# Fitting an antibody to an Xre family antitoxin

A small protein whose charged side chains lie among aromatic and aliphatic ones poses a problem of balance. A binder gains by covering nonpolar surface, but each polar group it strips of water needs a new partner. The target here is the antitoxin component of a toxin-antitoxin system, an Xre family protein from Eubacteriales, and the binder is an antibody Fv. All structures and changes in binding are predicted by computation, and none is confirmed by measurement.

Target sequence: MTDGAALRDWIKSRGFTLKYVSGCLGITPQGLWKKLDGETEFKASEIATFVATLGMSTQVRDTIFFKQNVELKSTNKIEED

Starting design: VH: QVQLQQSDAELVKPGASVKISCKASGYTFTGFYMHWAKQKPEQGLEWIGYIDPDEGDTKYNEKFKGKATLTADKSSSTAYMQLNSLTSEDSAVYFCKRNHKGHWGQGTTLTVSS VL: DIQMTQSPASLSVSVGETVTITCRASENILNELAWYQQKQGKSPQLLVYAASRLNDGVPSRFSGSGSGTQYSLKINSLQSEDFGSYYCQHELNLPYTFGGGTRLEIK

Co-folded model of the target and the binder:
């Protein structure tokens, strides 16, 4: 469900460290790594934190957490050079 | 309260280098990338690059690769930008910024005069 | 690189008027857009992020809207402290380019 690679890229491009993001989610950095790797799922409250606290647009939220977004990867780049 | 305090204005000659500092306080310095921007009076704002102050990783706007070098010292909570081989085109106000919630330093004016 | 085209470049308006400033992106930026206000001699201040979300402490007379490639900042019932320059910036991918700016002046 979650596109972990796209989420890592978004976090970097927005200028957050993984350490900071894990703190905002109320989890350990190791817990965040497991969620990014797909071992565990993000809770609804954690997804809401990306929007409310970390400033993610709802369009990016939907493409990362709720559907594989061919449009996001094929027409707009998240990763840098 | 989040504060980004930049070093004082600089007047330098062409060909020199300058190092602008940005001291952070009021937040966990290593939790956020530090961004830098350039503003010329009639040309608006340009994004220069960012640094991860914990690990030192950097990304640059292609326009500023080779011109700007970003570093950080996490023990002093200070980010630095060095500008090399200065020309009059480098005369501008330079800002450090933390993207989250839009915190900016007060700006450092660089004047490169012949 | 994603180009941001901002219009108008300047406006002369009176207190109490409603103003709309626009920003067009050369590609879809998925609402990853910020609006900044800069008063003369000061640093920019964040007004809006994610196209439509007001930053903490920003008066409700400011609003952002848009999607895809077209975005707007609206100022209802303009106040004397609102004069200055306004910039958009996309935040989708590097480089994070700014619009050319809009100078808002007293008529």
């Amino acid at each position: 469900m979650t596109d972990g690679a796209a989420l890592r890229d978004w976090i970097k491009s927005r200028g957050f460290t993984l350490k900071y993001v894990s703190g905002c989610l109320g989890i350990t950095p190791q817990g965040l790594w497991k969620k990014l790797d797909g071992e565990t799922e993000f809770k609804a409250s954690e997804i809401a934190t990306f929007v409310a606290t970390l400033g993610m647009s709802t369009q990016v939220r939907d493409t990362i957490f709720f559907k594989q977004n061919v449009e996001l990867k094929s027409t707009n780049k998240i990763e840098e050079d | 309260q989040v504060q980004l305090q930049q070093s004082d204005a600089e007047l330098v000659k062409p060909g020199a280098s300058v190092k602008i500092s940005c001291k952070a306080s009021g937040y966990t310095f290593t939790g956020f990338y530090m961004h830098w921007a350039k503003q010329k009076p009639e040309q608006g704002l340009e994004w220069i690059g960012y640094i991860d102050p914990d690990e030192g990783d950097t990304k640059y706007n292609e326009k500023f690769k080779g011109k700007a070098t970003l570093t950080a010292d996490k023990s002093s909570s200070t980010a630095y930008m060095q500008l090399n081989s200065l020309t009059s085109e480098d005369s501008a106000v330079y800002f450090c910024k933390r993207n989250h919630k839009g915190h900016w330093g007060q700006g450092t004016t660089l004047t490169v005069s012949s | 690189d994603i180009q941001m085209t901002q219009s108008p470049a300047s406006l002369s308006v009176s207190v109490g008027e409603t103003v709309t400033i626009t920003c067009r992106a050369s590609e879809n930026i998925l609402n990853e857009l910020a609006w900044y206000q800069q008063k003369q001699g000061k640093s920019p201040q964040l007004l809006v992020y994610a196209a439509s979300r007001l930053n903490d402490g920003v008066p409700s007379r400011f609003s952002g809207s848009g999607s895809g490639t077209q975005y707007s900042l609206k100022i209802n019932s303009l106040q004397s402290e609102d004069f200055g320059s306004y910039y958009c910036q996309h935040e989708l991918n590097l480089p994070y380019t700014f619009g050319g700016g809009t100078r808002l002046e007293i008529k």

The prefixes H: and L: mark the binder's heavy and light chains, each numbered sequentially, and unprefixed residues belong to the target. Every step modifies the best design so far, called the reference, and is compared with it. The first reference is the starting design, which has no reliably modelled position on the target.

## 1. L:E27D

This replacement shortens an acidic side chain in CDR-L1, where L:Glu27 has no assignable contacts. Predicted affinity for the target is about maintained, and the reference stays. The pose remains uncertain, so the step says little about what this position needs.

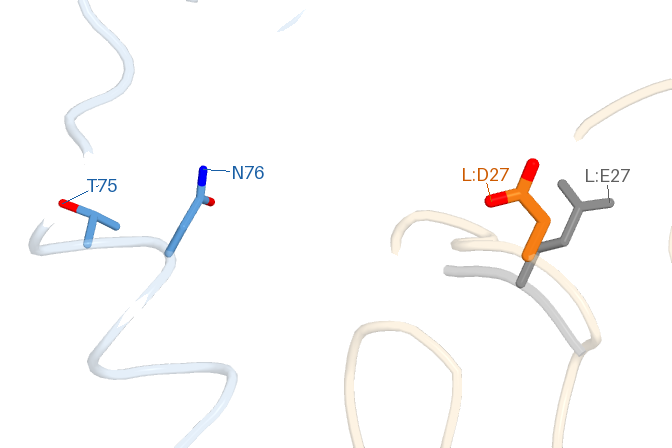
L:E27D near Thr75 and Asn76, with the old side chain gray, the new one orange and target residues blue. Each close-up shows one of several predicted models, with close polar atoms joined by dashes; the description keeps to bonds found in a majority of the models.

## 2. H:G31R and H:F32A

In CDR-H1, a long cation replaces H:Gly31 and a methyl group replaces the ring of H:Phe32. Neither original residue has known partners yet. In the calculations, the pair appears to compromise binding, and it is dropped. No dependable pose emerges, and the effects of the two replacements cannot be separated.

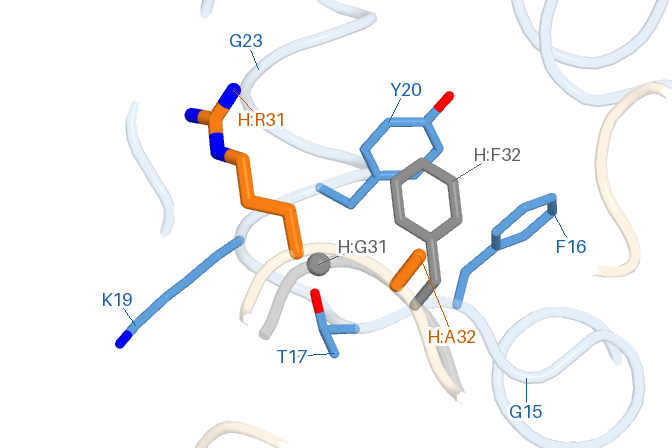
H:G31R and H:F32A with Gly15, Phe16, Thr17, Lys19, Tyr20 and Gly23.

## 3. L:E32G

Glycine removes the side chain of L:Glu32 in CDR-L1, whose contacts are likewise undefined. The model reports impaired binding. The variant has no settled pose to explain this, though the loss of charge or the added backbone freedom might contribute.

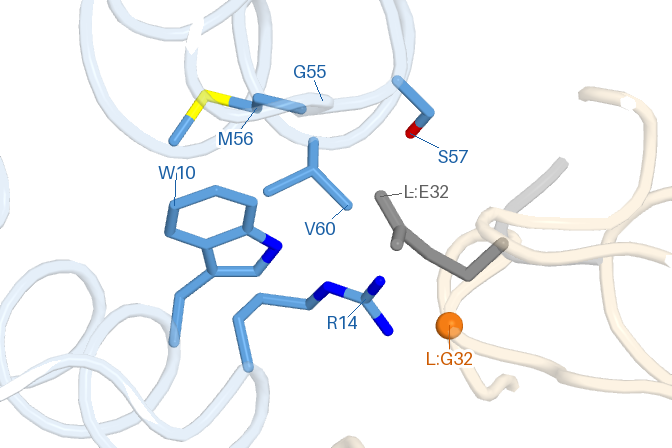
L:E32G with Trp10, Arg14, Gly55, Met56, Ser57 and Val60.

## 4. L:E32L

Leucine offers a nonpolar side chain of roughly similar size at the same position, again with no reference contacts to go by. For predicted binding, the replacement is detrimental. The pose is still unresolved, but bulk alone seems a poor substitute for the carboxylate.

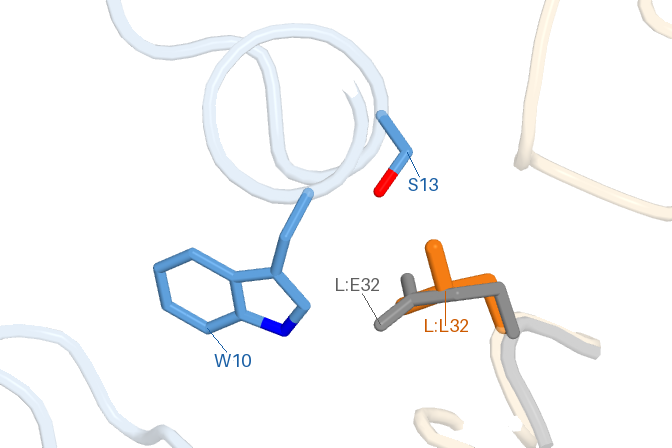
L:E32L with Trp10 and Ser13, the old binder superimposed on the new pose.

## 5. L:L92F

An aromatic ring replaces the branched side chain of L:Leu92 in CDR-L3, which has no established partner. Modelled binding holds at about the same level. The complex stays poorly defined, and the starting design remains the reference.

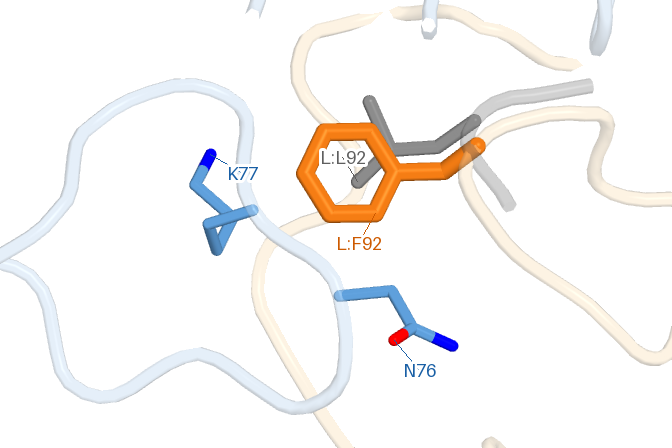
L:L92F near Asn76 and Lys77.

## 6. H:D52G

This replacement removes a carboxylate from CDR-H2, where the contacts of H:Asp52 are unknown. Predicted affinity increases, and the variant becomes the reference.

The binder now has a well-defined pose, although H:Gly52 itself makes no persistent contact with the target. The benefit is therefore probably indirect. Aspartate may have been an obstructing or poorly solvated charge, or glycine may let the loop take a more suitable shape.

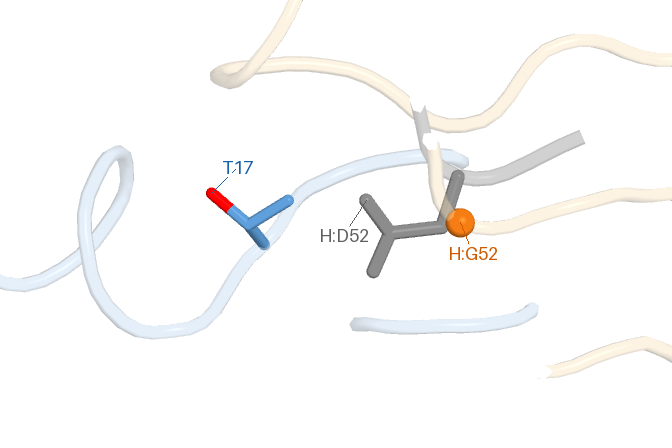
H:D52G near Thr17.

## 7. L:E32H

In the new reference, L:Glu32 forms a salt bridge with Arg14, hydrogen-bonds to Trp10 and to the side chain and backbone of Ser57, and rests against Val60. Histidine puts an imidazole in its place. In the calculations, this appears to weaken binding, and glutamate is kept.

The variant loses the defined pose. Histidine can form hydrogen bonds but has no negative charge to offer arginine. A need for the carboxylate would also explain the earlier results with glycine and leucine.

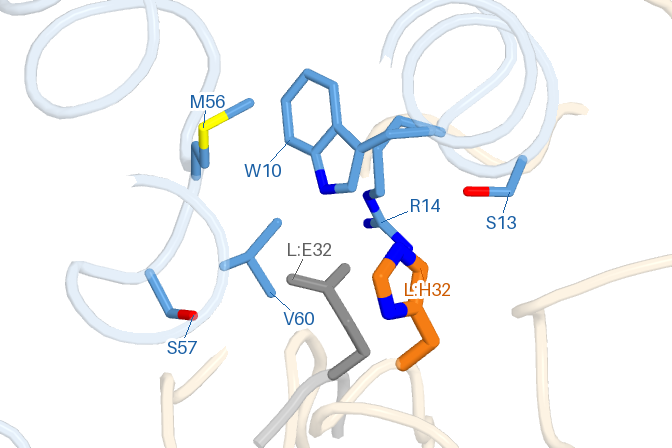
L:E32H with Trp10, Ser13, Arg14, Met56, Ser57 and Val60.

## 8. L:E91D

L:Glu91 in CDR-L3 lies against Arg14 and also forms a salt bridge with it. Aspartate keeps the charge on a shorter arm. The model reports essentially unaltered binding, so the reference stands.

L:Asp91 retains the salt bridge and adds a hydrogen bond from its backbone to Ser13. However, it no longer packs against Arg14, and L:Glu32 loses its own bridge to that residue. The gains and losses may roughly cancel.

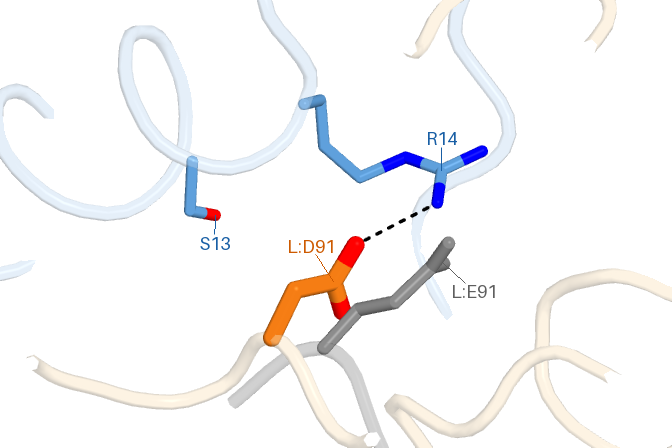
L:E91D with Ser13 and Arg14.

## 9. L:E32L with H:Gly52 present

Leucine now replaces a glutamate with known partners: Trp10, Arg14, Ser57 and Val60. For predicted binding, the replacement is strongly detrimental, and it is discarded.

No reliable pose survives. Leucine could in principle cover Val60, but it can neither accept hydrogen bonds nor balance a charge. The penalty may exceed that of step 4 because there is now an organized interface to lose.

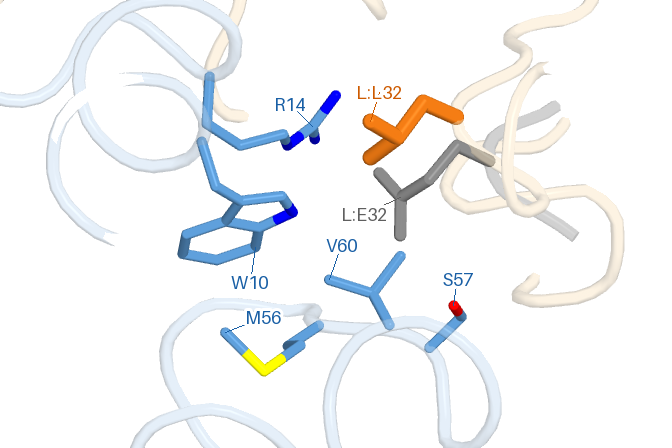
L:E32L with Trp10, Arg14, Met56, Ser57 and Val60.

## 10. L:E91W

A large, neutral indole replaces the glutamate that packs and pairs with Arg14. Modelled binding improves, and this design becomes the reference.

L:Trp91 gives up the salt bridge, but lies against Arg14 and hydrogen-bonds to Ser13 through its backbone. Aromatic faces are good partners for arginine, through both dispersion and cation-π attraction. Since aspartate gains the same backbone bond without an advantage, the broader packing surface is a plausible cause.

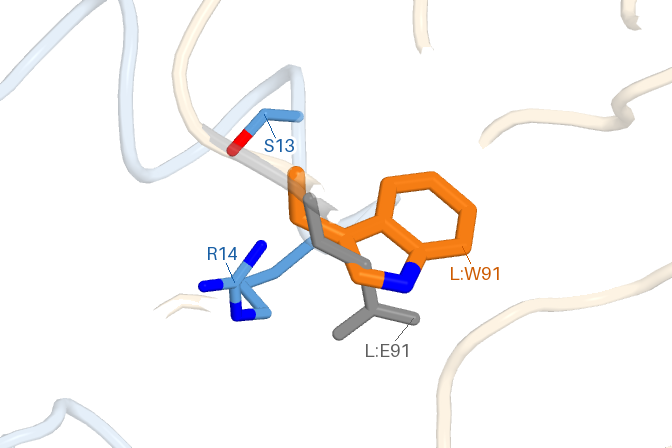
L:E91W with Ser13 and Arg14.

## 11. L:E32L with L:Trp91 present

With tryptophan at L:91, L:Glu32 still pairs with Arg14, hydrogen-bonds to Trp10 and Ser57, and touches Val60. When leucine takes its place, predicted affinity decreases sharply, and the reference is unchanged.

The pose again becomes indeterminate. The indole apparently cannot compensate for the missing carboxylate, and this variant lacks both of the acids that have paired with Arg14.

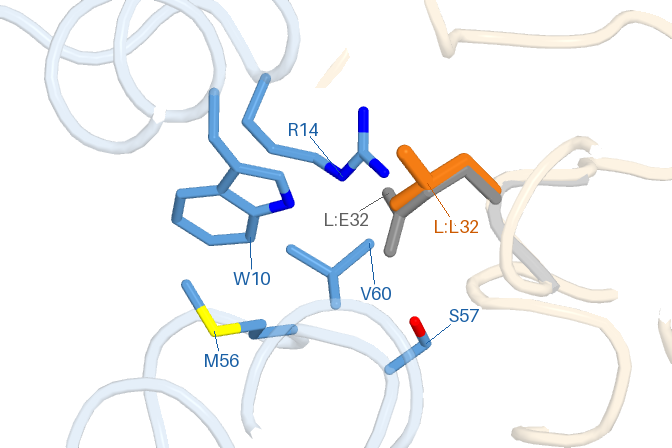
L:E32L with Trp10, Arg14, Met56, Ser57 and Val60, the variant superimposed on the earlier design's pose.

## 12. L:W91E and L:Y96L

Two CDR-L3 residues change together. L:Trp91, which packs on Arg14 and bonds to Ser13 through its backbone, returns to glutamate. L:Tyr96, which rests on Ser13, becomes leucine. In the calculations, the pair appears to boost binding greatly, and both replacements are carried forward.

L:Glu91 keeps the packing and the backbone bond while restoring the salt bridge, and L:Leu96 still touches Ser13. Elsewhere, H:Tyr33 gains a hydrogen bond to Lys12, and L:Glu32 now packs against Trp10 and Ser57.

This design differs from that of step 6 only by L:Y96L, so leucine accounts for the advance over that design. Its smaller side chain may let both chains seat more closely. Whether glutamate or tryptophan is preferable beside L:Leu96 remains untested.

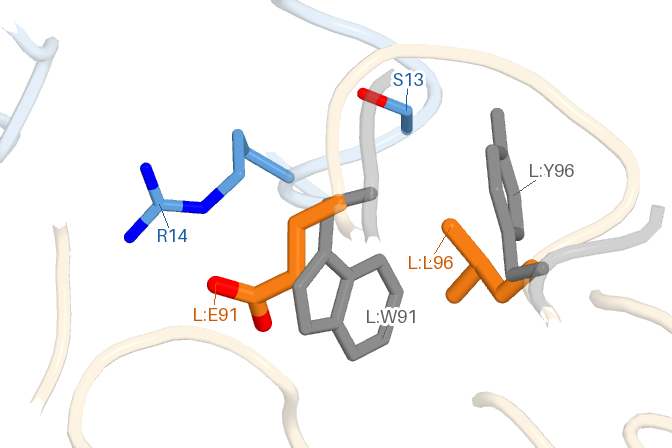
L:W91E and L:Y96L with Ser13 and Arg14.

## 13. H:Y50R and L:R53F

H:Tyr50 in CDR-H2, which packs against Lys12, becomes arginine. L:Arg53 in CDR-L2, which hydrogen-bonds to the backbone of Val51, becomes phenylalanine. The model reports severely impaired binding, and neither replacement is kept.

H:Arg50 only grazes Lys12, and L:Phe53 finds no lasting partner. Lys12 loses its hydrogen bond with H:Tyr33 and its salt bridge with H:Asp57, while H:Pro53 leaves Thr17. A new contact between H:His100 and Leu54 does not offset these losses. Arginine may repel the lysine, and phenylalanine cannot donate a hydrogen bond to Val51, but the share of each is unknown.

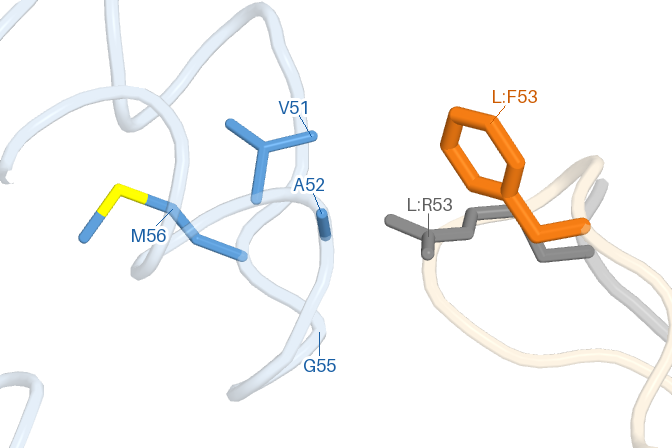
L:R53F with Val51, Ala52, Gly55 and Met56.

## 14. H:Y33S

H:Tyr33 in CDR-H1 spreads across Lys12, Gly15, Phe16 and Thr17. It hydrogen-bonds to Lys12, and its main chain bonds to that of Gly15. Serine keeps a hydroxyl but removes the ring. For predicted binding, this is detrimental, so tyrosine stays.

H:Ser33 preserves only the interactions with Gly15. The packing of H:Pro53 on Thr17 and of H:Asn99 on Arg14 also disappears. The ring probably both covers the target's loop and carries the hydroxyl within reach of Lys12.

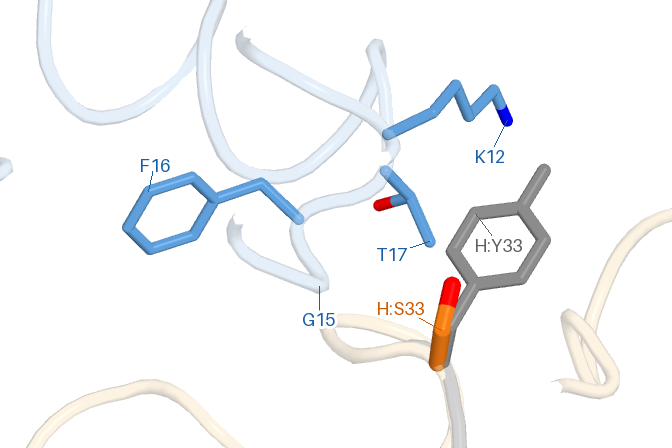
H:Y33S with Lys12, Gly15, Phe16 and Thr17.

## 15. L:N93D

L:Asn93 in CDR-L3 only brushes Ser13, and aspartate adds a negative charge with little change of shape. Modelled binding worsens, and asparagine is retained. L:Asp93 makes the same marginal contact, so the contacts do not explain the decline.

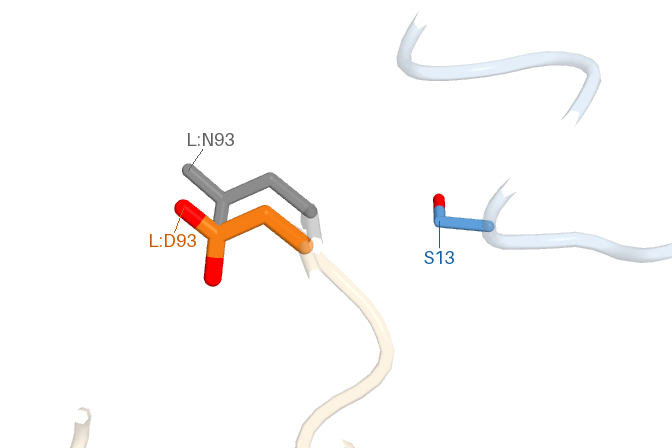
L:N93D beside Ser13.

## The resulting design

The best design overall is that of step 12, which differs from the start by H:D52G and L:Y96L. It has a confidently modelled interface and is predicted to bind far better than the starting design.

Final sequence: VH: QVQLQQSDAELVKPGASVKISCKASGYTFTGFYMHWAKQKPEQGLEWIGYIGPDEGDTKYNEKFKGKATLTADKSSSTAYMQLNSLTSEDSAVYFCKRNHKGHWGQGTTLTVSS VL: DIQMTQSPASLSVSVGETVTITCRASENILNELAWYQQKQGKSPQLLVYAASRLNDGVPSRFSGSGSGTQYSLKINSLQSEDFGSYYCQHELNLPLTFGGGTRLEIK

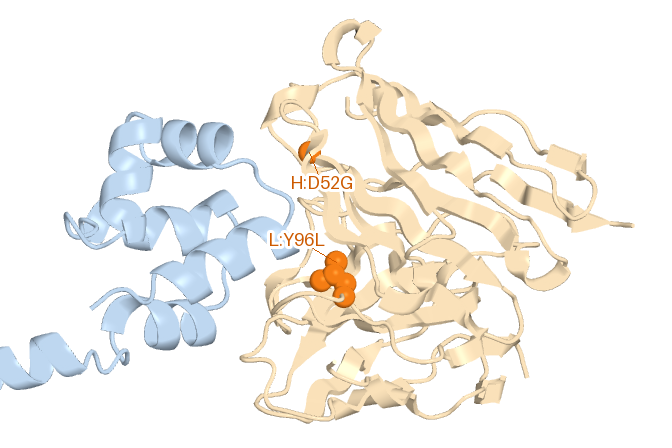
The final complex, with the target pale blue, the binder pale orange and side chains that differ from the start as orange spheres.

## What this target asks of a binder

The predictions favor, most consistently, glutamate at L:32, where one carboxylate serves Trp10, Arg14 and Ser57. Arg14 also engages L:91, which is more permissive and accepts either acid or tryptophan. Around Ser13, the backbones of L:91 and L:92 supply hydrogen bonds, and leucine is favored over tyrosine at L:96.

On the heavy chain, the models favor tyrosine at H:33 to cover Lys12 and the loop from Gly15 to Thr17, and glycine over aspartate at H:52. H:Tyr50 and H:Asp57 give Lys12 an aromatic neighbor and a countercharge, H:Phe32 packs on Phe16 and Tyr20, and L:Arg53 reaches the backbone of Val51. None of these last four is tested alone.

The predictions argue against removing the acid at L:32, shrinking H:33 to serine, adding an acid at L:93, and making either pair of replacements from steps 2 and 13. Negative charge appears useful where it meets a specific partner, with shape and packing shaping the fit around it.